# Side-chain substitutions in a minibinder against a Thermococcus Mrr domain protein

Target sequence: MPRRRGKGSGFEKRVTSRYRKGGYRVKRNVVGKRNGRRYEIDAIIERGKERYPTEIKGGKQILTASQILAVYKKLSYRKGIPTLILGPNVKLTNPAKKIAKEKGLRIKRITR

Starting binder sequence: MKIPDPDKQVMAVVRHEGEEYYYTAYFRDGEVVGFRPTREDSKLSGEFREAMKDVSYDSFESEVREFFKERGVEILELEIDE

Predicted complex (target, then binder):
């Protein structure tokens, strides 16, 4: 089974490192099980009462509504506010934006 | 520090005189309700807090960029809730 984490892992490491320098505790590559199925999320980012189960998407890509639903679902298995961190060149389709808003998926964009 | 239930945040990472500063501003209904600088007692951090305390969420990015530009401070990254 190819490891998904090989591509984009440098971006994830940079993002999580900056959160750690900003005073957050970060647990990376968190594994869980739901209904007998294994899932993995990129990070849990926390500080005090703040807790963000988090997926990190970098590179140049367009995320669809079905992809956003899948991201939301697995993040919602964990306590906290489901969060999607986007690199500067990641876009969402309009239906994806609508679903993220409806579900309360926190969208955070990185820029310079 | 007590921060009323915020609904948005912006984190700025900047470099000034060889040091990195990490600023998180917290918002509720478009208004600043808290700040968390990593160097709370620095002159830069105090000036930032005072300058930004009344800036709305919708204009915050542009005001942050202007604040640091005026002072010759390099912005390394902004992370903005959408």
């Amino acid at each position: 089974m190819p490891r998904r984490r090989g591509k984009g892992s440098g971006f994830e490491k940079r993002v999580t490192s900056r959160y750690r320098k900003g005073g957050y505790r970060v647990k990376r590559n968190v594994v869980g099980k739901r209904n007998g199925r294994r899932y993995e999320i990129d990070a849990i980012i926390e500080r005090g009462k703040e807790r963000y189960p988090t997926e990190i998407k970098g590179g140049k890509q367009i995320l669809t509504a079905s992809q956003i639903l899948a991201v939301y679902k697995k993040l919602s298995y964990r306590k906290g506010i489901p969060t999607l961190i986007l690199g500067p060149n990641v876009k969402l389709t309009n239906p994806a934006k609508k679903i993220a808003k409806e579900k309360g998926l926190r969208i955070k964009r990185i820029t310079r | 520090m007590k921060i009323p239930d915020p609904d948005k945040q912006v984190m700025a990472v900047v470099r000034h005189e060889g040091e990195e500063y990490y600023y998180t501003a917290y918002f509720r209904d478009g208004e600043v309700v808290g700040f968390r600088p990593t160097r709370e007692d620095s002159k830069l951090s105090g000036e930032f807090r005072e300058a930004m305390k009344d800036v709305s969420y919708d204009s915050f990015e542009s005001e942050v960029r202007e604040f640091f530009k005026e002072r010759g401070v390099e912005i390394l990254e902004l992370e903005i809730d959408e």

The target is a type IV restriction endonuclease Mrr domain-containing protein from Thermococcus. The site on it combines a helical face (Arg14, Arg18, Tyr19, Lys21, Gly22), the loop residue Tyr24, strand residues Arg47, Glu50 and Tyr52, and the terminal stretch from Arg106 to Arg112. The 82-residue binder pairs its fourth strand with that stretch, while its other strands reach across the rest of this largely basic surface.

All structures and binding effects here are computed rather than measured, and may be mistaken. Each candidate is compared with the parent sequence, the best design up to that point.

## Arg65Lys + Glu82Leu

This pair lowers predicted affinity. In the parent, Arg65 on the binder's second helix hydrogen-bonds to the backbone of target Arg112, and the terminal Glu82 forms a salt bridge with target Arg109. Lysine has less reach and leucine no charge, but the candidate cannot be placed reliably, so the cause is unresolved.

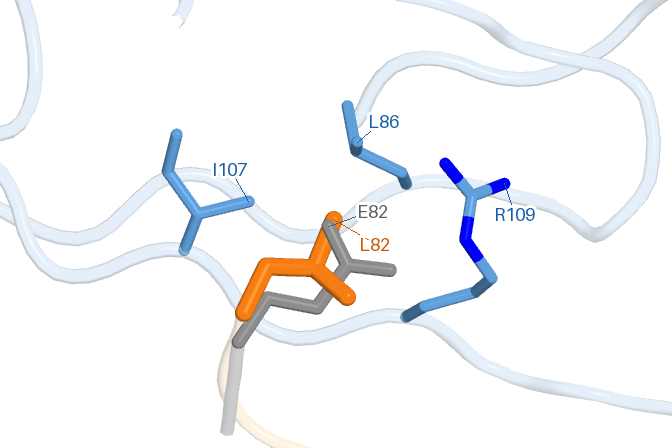
Glu82Leu beside target Ile107 and Arg109, with the old side chain in gray, the new one in orange and target residues in blue. Here and below, any dashes link polar atoms that lie close in one sampled model; the text goes by what most predictions agree on, which may be fewer bonds.

## Arg36Ile + Ile80Val

Predicted affinity is lower here too. Arg36, on the binder's third strand, rests against target Arg47 despite their like charges, and Ile80 bonds through its backbone to target Arg109. Shortening both side chains may cost packing, though no dependable complex emerges to show it.

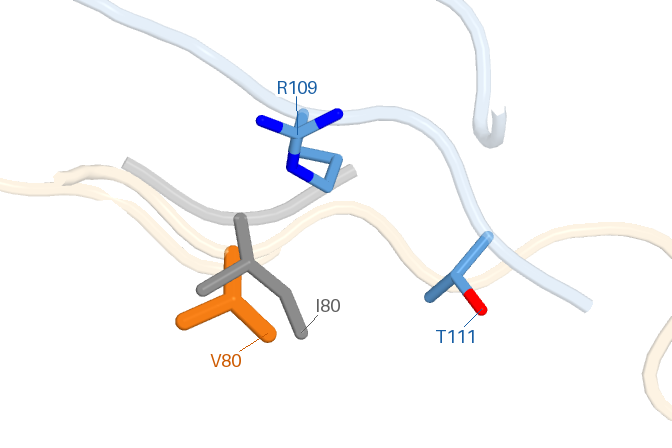
Ile80Val overlaid on the parent pose, near target Arg109 and Thr111.

## Glu20Asp + Leu76Lys

The candidate has lower predicted affinity. Binder Glu20, on the second strand, only grazes target Lys21, and binder Leu76 only grazes target Arg18 and Arg112. Such faint contacts do not explain the result, and the new binding mode is uncertain.

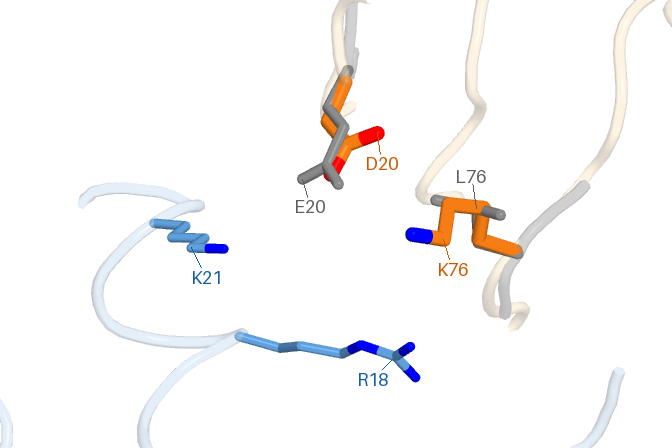
Glu20Asp + Leu76Lys overlaid on the parent pose, near target Arg18 and Lys21.

## Gln9Leu + Leu78Tyr

Predicted affinity falls. Gln9, on the binder's first strand, hydrogen-bonds to target Tyr24, Glu50 and Tyr52, which a leucine side chain cannot do. Binder Leu78, paired by its backbone with target Thr111, also becomes bulkier. With no trustworthy model, neither substitution can be singled out.

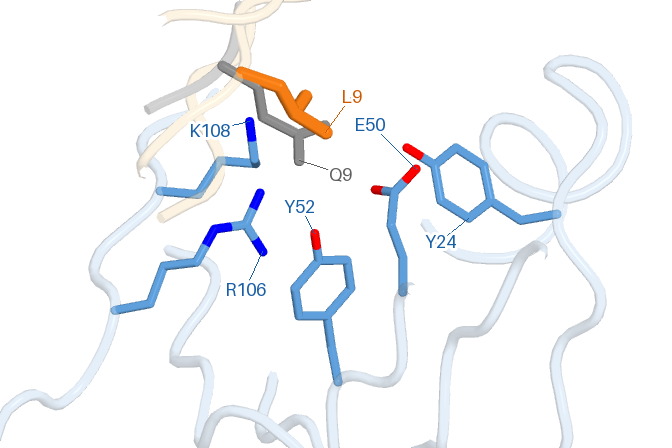
Gln9Leu overlaid on the parent pose, among target Tyr24, Glu50 and Tyr52.

## Tyr22Asp + Tyr26Trp

Replacing these second-strand tyrosines gives lower predicted affinity. Binder Tyr22 lies against target Arg18, Lys21 and Gly22, while binder Tyr26 hydrogen-bonds to target Arg47 and Glu50. Aspartate gives up the ring and tryptophan the hydroxyl, either of which could explain why no clear placement is found.

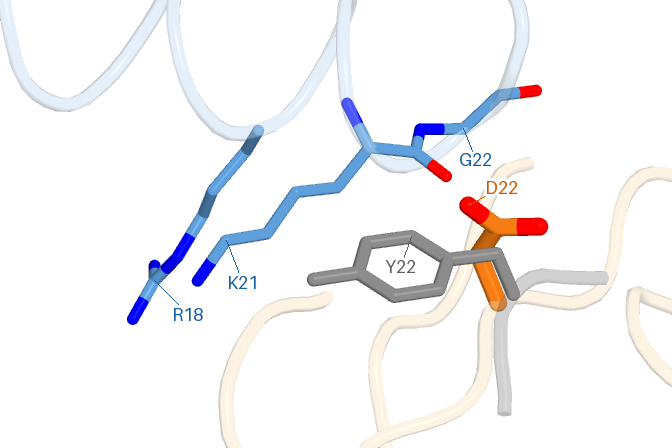
Tyr22Asp overlaid on the parent pose, against target Arg18, Lys21 and Gly22.

## Glu20Arg + Arg36Glu

The charge swap lowers predicted affinity and leaves the complex ill defined. Glutamate at binder position 36 might seem to suit target Arg47, but target Glu50 is also nearby, and the binder's new Arg20 brings positive charge toward target Lys21.

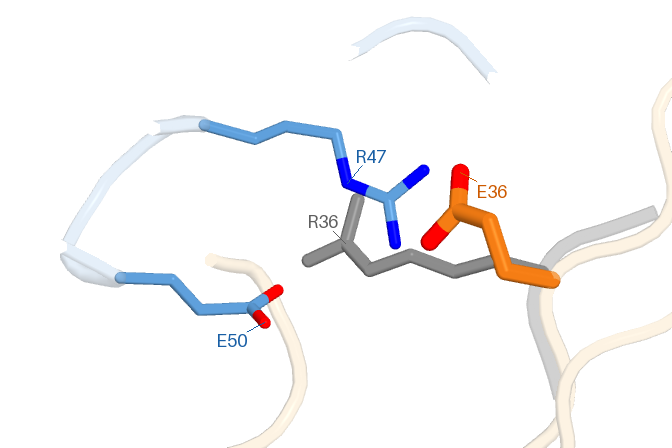
Arg36Glu overlaid on the parent pose, near target Arg47 and Glu50.

## Glu20Asp + Ile80Thr

Predicted affinity is again lower, with no reliable geometry. Aspartate shortens a marginal binder side chain, and threonine puts a polar group on the pairing strand. Threonine could still make the backbone bond to target Arg109, so the parent's contacts offer no clear explanation.

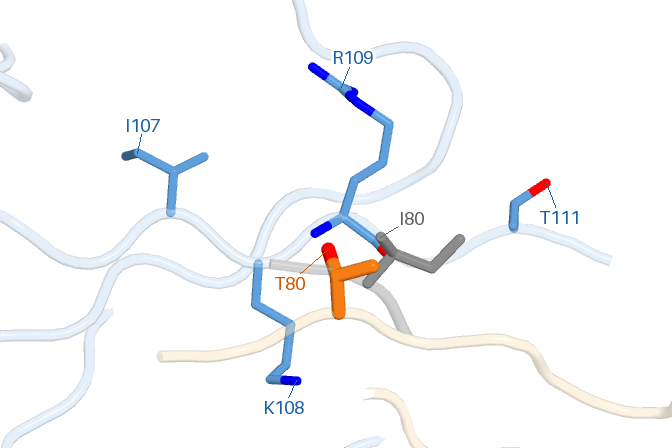
Ile80Thr overlaid on the parent pose, beside target Arg109 and Thr111.

## Glu77Asp + Glu79Tyr

These fourth-strand substitutions lower predicted affinity. Binder Glu77 forms a salt bridge with target Arg18, and binder Glu79 hydrogen-bonds to target Tyr19 while lying against target Lys108 and Ile110. Aspartate may fall short and tyrosine may crowd its neighbours, but the model is too uncertain to tell.

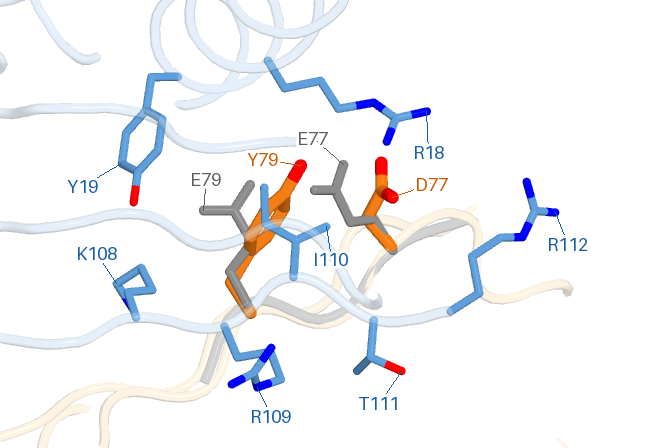
Glu77Asp + Glu79Tyr overlaid on the parent pose, near target Arg18, Tyr19, Lys108 and Ile110.

## Ile80Ala + Glu82Gln

Lower predicted affinity follows, without a convincing complex. Alanine is a poorer strand former than isoleucine and may loosen the binder's pairing with target Arg109, while glutamine removes the side-chain charge that attracts the same residue.

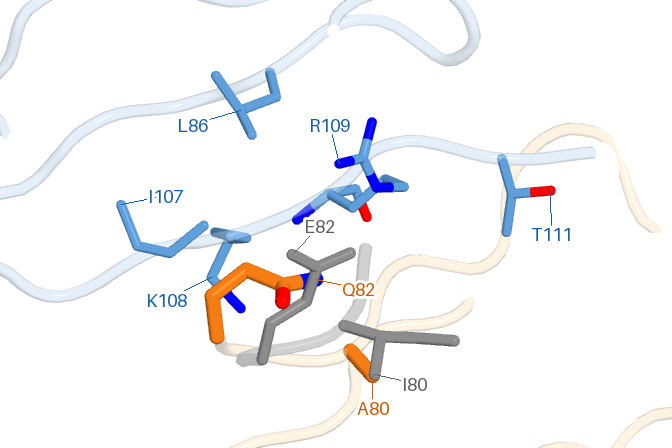
Ile80Ala + Glu82Gln overlaid on the parent pose, along target Ile107, Arg109 and Thr111.

## Tyr22Phe + Arg65Trp

Predicted affinity is essentially unchanged, and the parent stays. Binder Phe22 keeps the packing against target Arg18, Lys21 and Gly22, suggesting that the ring suffices. Binder Trp65 leans on target Arg112 instead of hydrogen-bonding to it. New contacts with target Thr111 may offset the side-chain hydrogen bonds lost by binder Gln9.

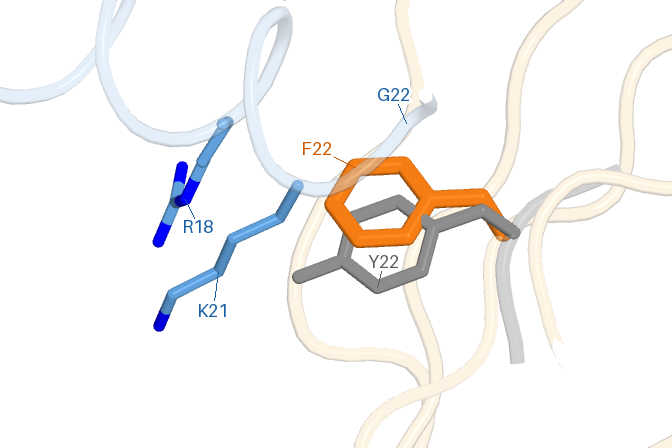
Tyr22Phe against target Arg18, Lys21 and Gly22.

## Arg36Asp + Arg65Gly

This candidate's predicted affinity is lower, and its placement unreliable. Aspartate offers less surface to target Arg47, while glycine drops the hydrogen bond to target Arg112 and may destabilize the binder's helix. Every replacement of binder Arg36 has fared worse, though always alongside another substitution.

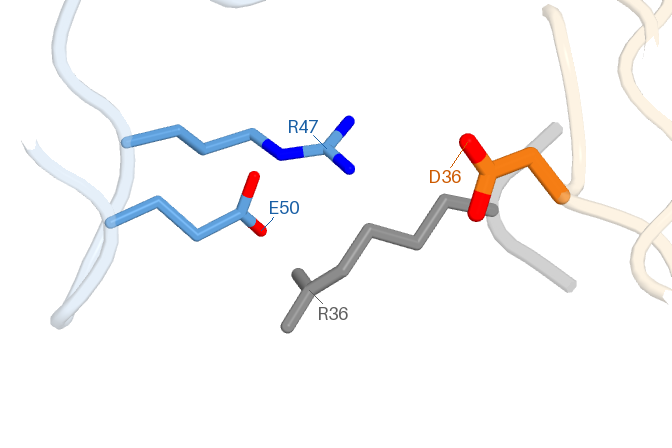
Arg36Asp near target Arg47 and Glu50.

## Tyr22Phe + Ile80Met

Predicted affinity stays level, and the parent is kept. The binder, however, docks differently: its Phe22 now meets target Lys73, Ser76 and Tyr77, and its Met80 makes no lasting contact. The tie therefore says little about how methionine suits the original site.

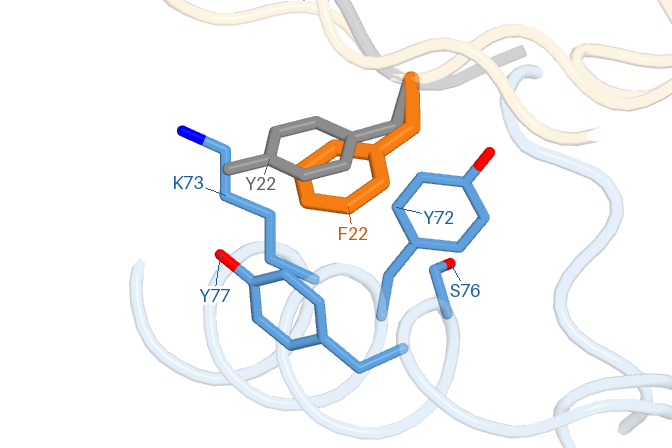
Tyr22Phe near target Lys73, Ser76 and Tyr77, with the old binder overlaid on the new pose.

## Met11Glu + Leu78Glu

Adding these acids lowers predicted affinity, and no definite complex results. Met11, on the binder's first strand, sits against target Tyr19, and binder Leu78 pairs with target Thr111. Both partners are uncharged, so glutamate plausibly suits these spots poorly despite the basic surroundings.

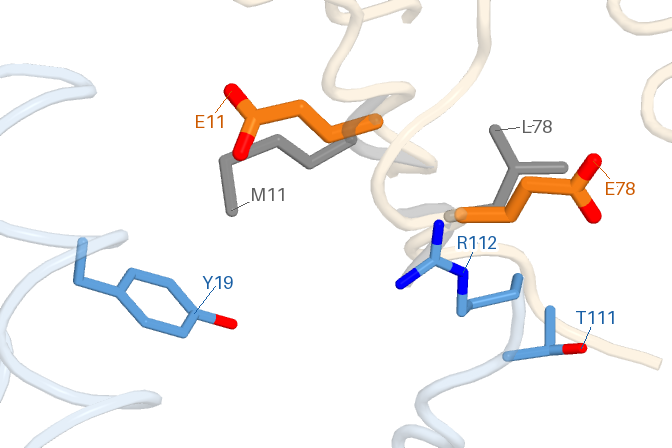
Met11Glu + Leu78Glu overlaid on the parent pose, near target Tyr19 and Thr111.

## Glu31Arg + Glu79Ile

Predicted affinity is much higher, and this candidate becomes the parent sequence. Binder Ile79 gives up the hydrogen bond to target Tyr19 but keeps the packing against target Tyr19, Lys108 and Ile110. A nonpolar, strand-favoring residue probably suits this greasy patch better than a carboxylate that must shed water. Nearby, binder Leu78 and Asp81 gain packing against target Thr111 and Lys108, respectively.

Position 31, on the binder's third strand, has no persistent target contact before or after. Ile79 is thus the likelier cause, although it is never tested alone.

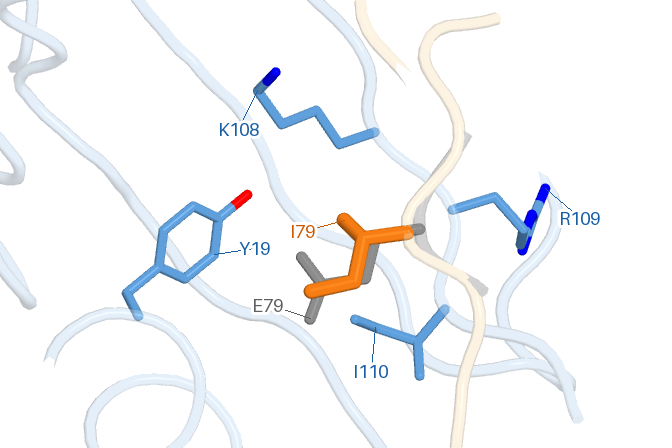
Glu79Ile among target Tyr19, Lys108 and Ile110.

## Glu20Asp + Glu82Asp

Shortening both acids leaves predicted affinity about the same, so neither is adopted. Binder Asp20 loses the salt bridges that Glu20 makes with target Arg18 and Lys21 in this parent, suggesting they contribute little. Binder Asp82 retains the backbone bond to target Ile107 and the salt bridge with target Arg109.

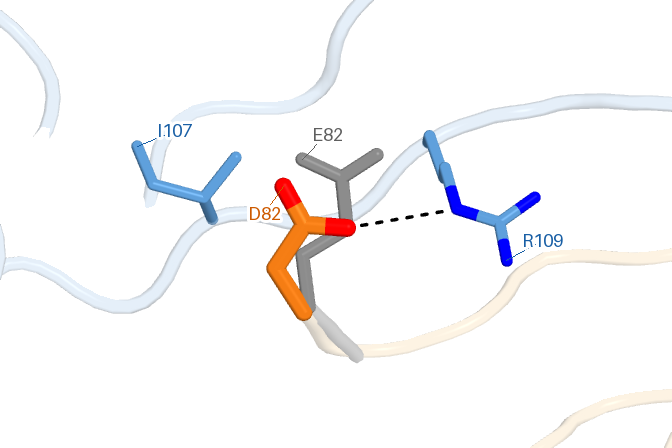
Glu82Asp beside target Ile107 and Arg109.

## Leu78Phe + Glu82Met

Predicted affinity holds steady, and the parent stands. Binder Phe78 preserves the pairing and packing with target Thr111. Binder Met82 loses the salt bridge but lies along target Ile107, Lys108 and Arg109 with its backbone bond intact, so a charged side chain appears optional here.

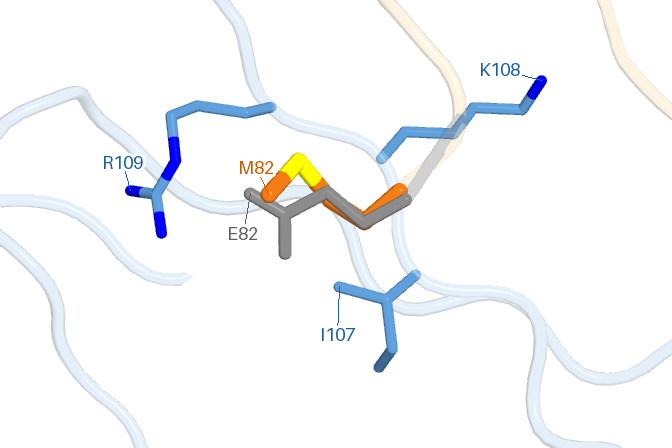
Glu82Met along target Ile107, Lys108 and Arg109.

## Lys43Glu + Leu78Met

Predicted affinity is higher, and both substitutions are carried forward. Binder Met78 keeps the backbone bond to target Thr111 but loses leucine's packing there. Elsewhere, binder Met11 reaches target Tyr24, and binder Tyr22 hydrogen-bonds to target Arg18. Position 43, on the binder's first helix, makes no sustained contact, though its new negative charge may favor a basic target from a distance. The contacts do not show which substitution matters.

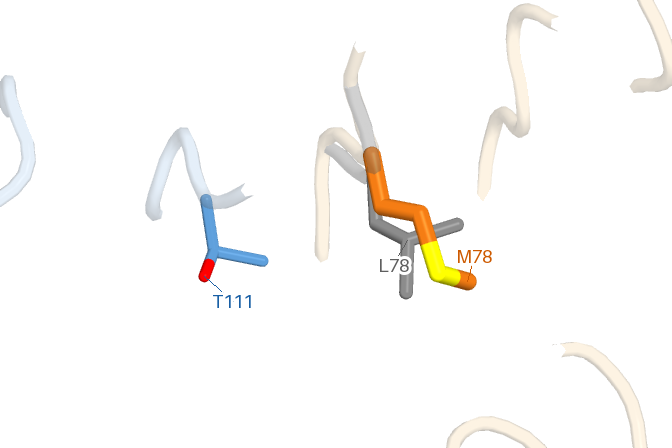
Leu78Met beside target Thr111.

## Glu77Ile + Met78Val

This pair gives much lower predicted affinity. Binder Ile77 touches target Arg18 and Ile110 but forfeits glutamate's salt bridges with target Arg14 and Arg18, while binder Val78 maintains the strand pairing. The lost charge is the likelier explanation, though valine may contribute. Isoleucine seems suited to the nonpolar patch at position 79, but not to these arginines two residues away.

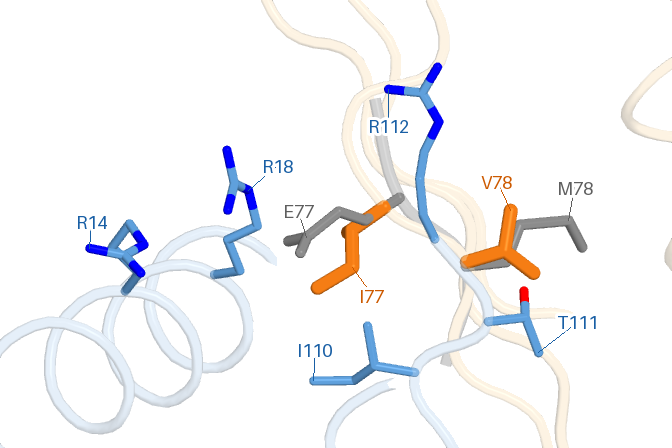
Glu77Ile + Met78Val near target Arg14, Arg18, Ile110 and Thr111.

## Ile80Trp + Asp81Glu

Predicted affinity is far lower, with no credible placement. In the parent, binder Ile80 pairs with target Arg109, and binder Asp81 rests on target Arg106 and Lys108, forming a salt bridge with the lysine. Tryptophan's bulk or glutamate's extra length could disturb this close fit.

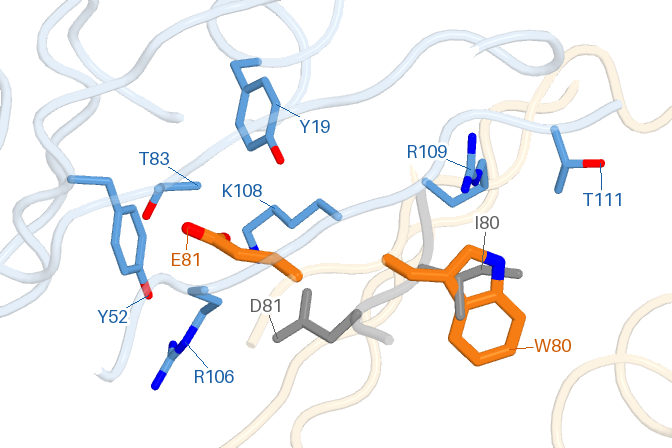
Ile80Trp + Asp81Glu overlaid on the parent pose, near target Arg106, Lys108 and Arg109.

## Glu31Arg + Lys43Glu + Leu78Met + Glu79Ile

The best design carries these substitutions, with a confidently modelled interface and much higher predicted affinity than the start.

Final binder sequence: MKIPDPDKQVMAVVRHEGEEYYYTAYFRDGRVVGFRPTREDSELSGEFREAMKDVSYDSFESEVREFFKERGVEILEMIIDE

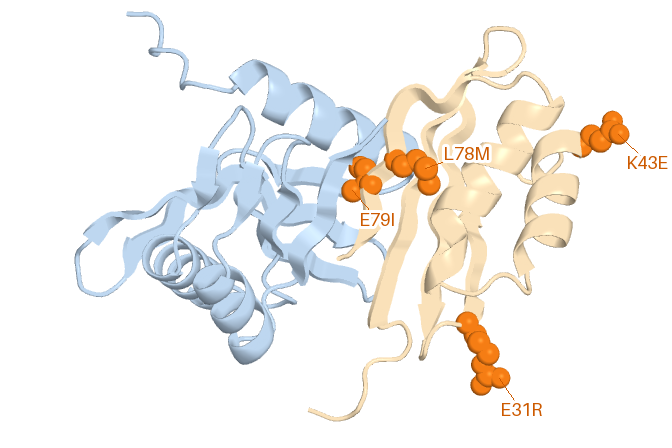
The final complex, with the target in pale blue, the binder in pale orange and side chains that differ from the start as orange spheres.

## What the predictions favor

The predictions favor a binder strand whose positions 78, 80 and 82 pair by their backbones with target Thr111, Arg109 and Ile107. Along it, they favor glutamate at 77 for target Arg14 and Arg18, a branched nonpolar residue at 79 for target Tyr19 and Ile110, isoleucine at 80, and aspartate at 81 for target Lys108. Position 78 accepts methionine, leucine or phenylalanine, and position 82 an acid or methionine.

Around this strand, the favored binder keeps a ring at 22 against the target helix, Met11 against target Tyr19 and Tyr24, Gln9 and Tyr26 as hydrogen-bond partners for target Tyr24 and Glu50, and Arg36 despite its like-charged neighbour.

The predictions argue against removing the charge at binder position 77, shrinking or greatly enlarging position 80, and adding acids at 11, 22, 36 or 78 simply because the target is basic. All substitutions are tested in pairs, so these single-position preferences remain inferences.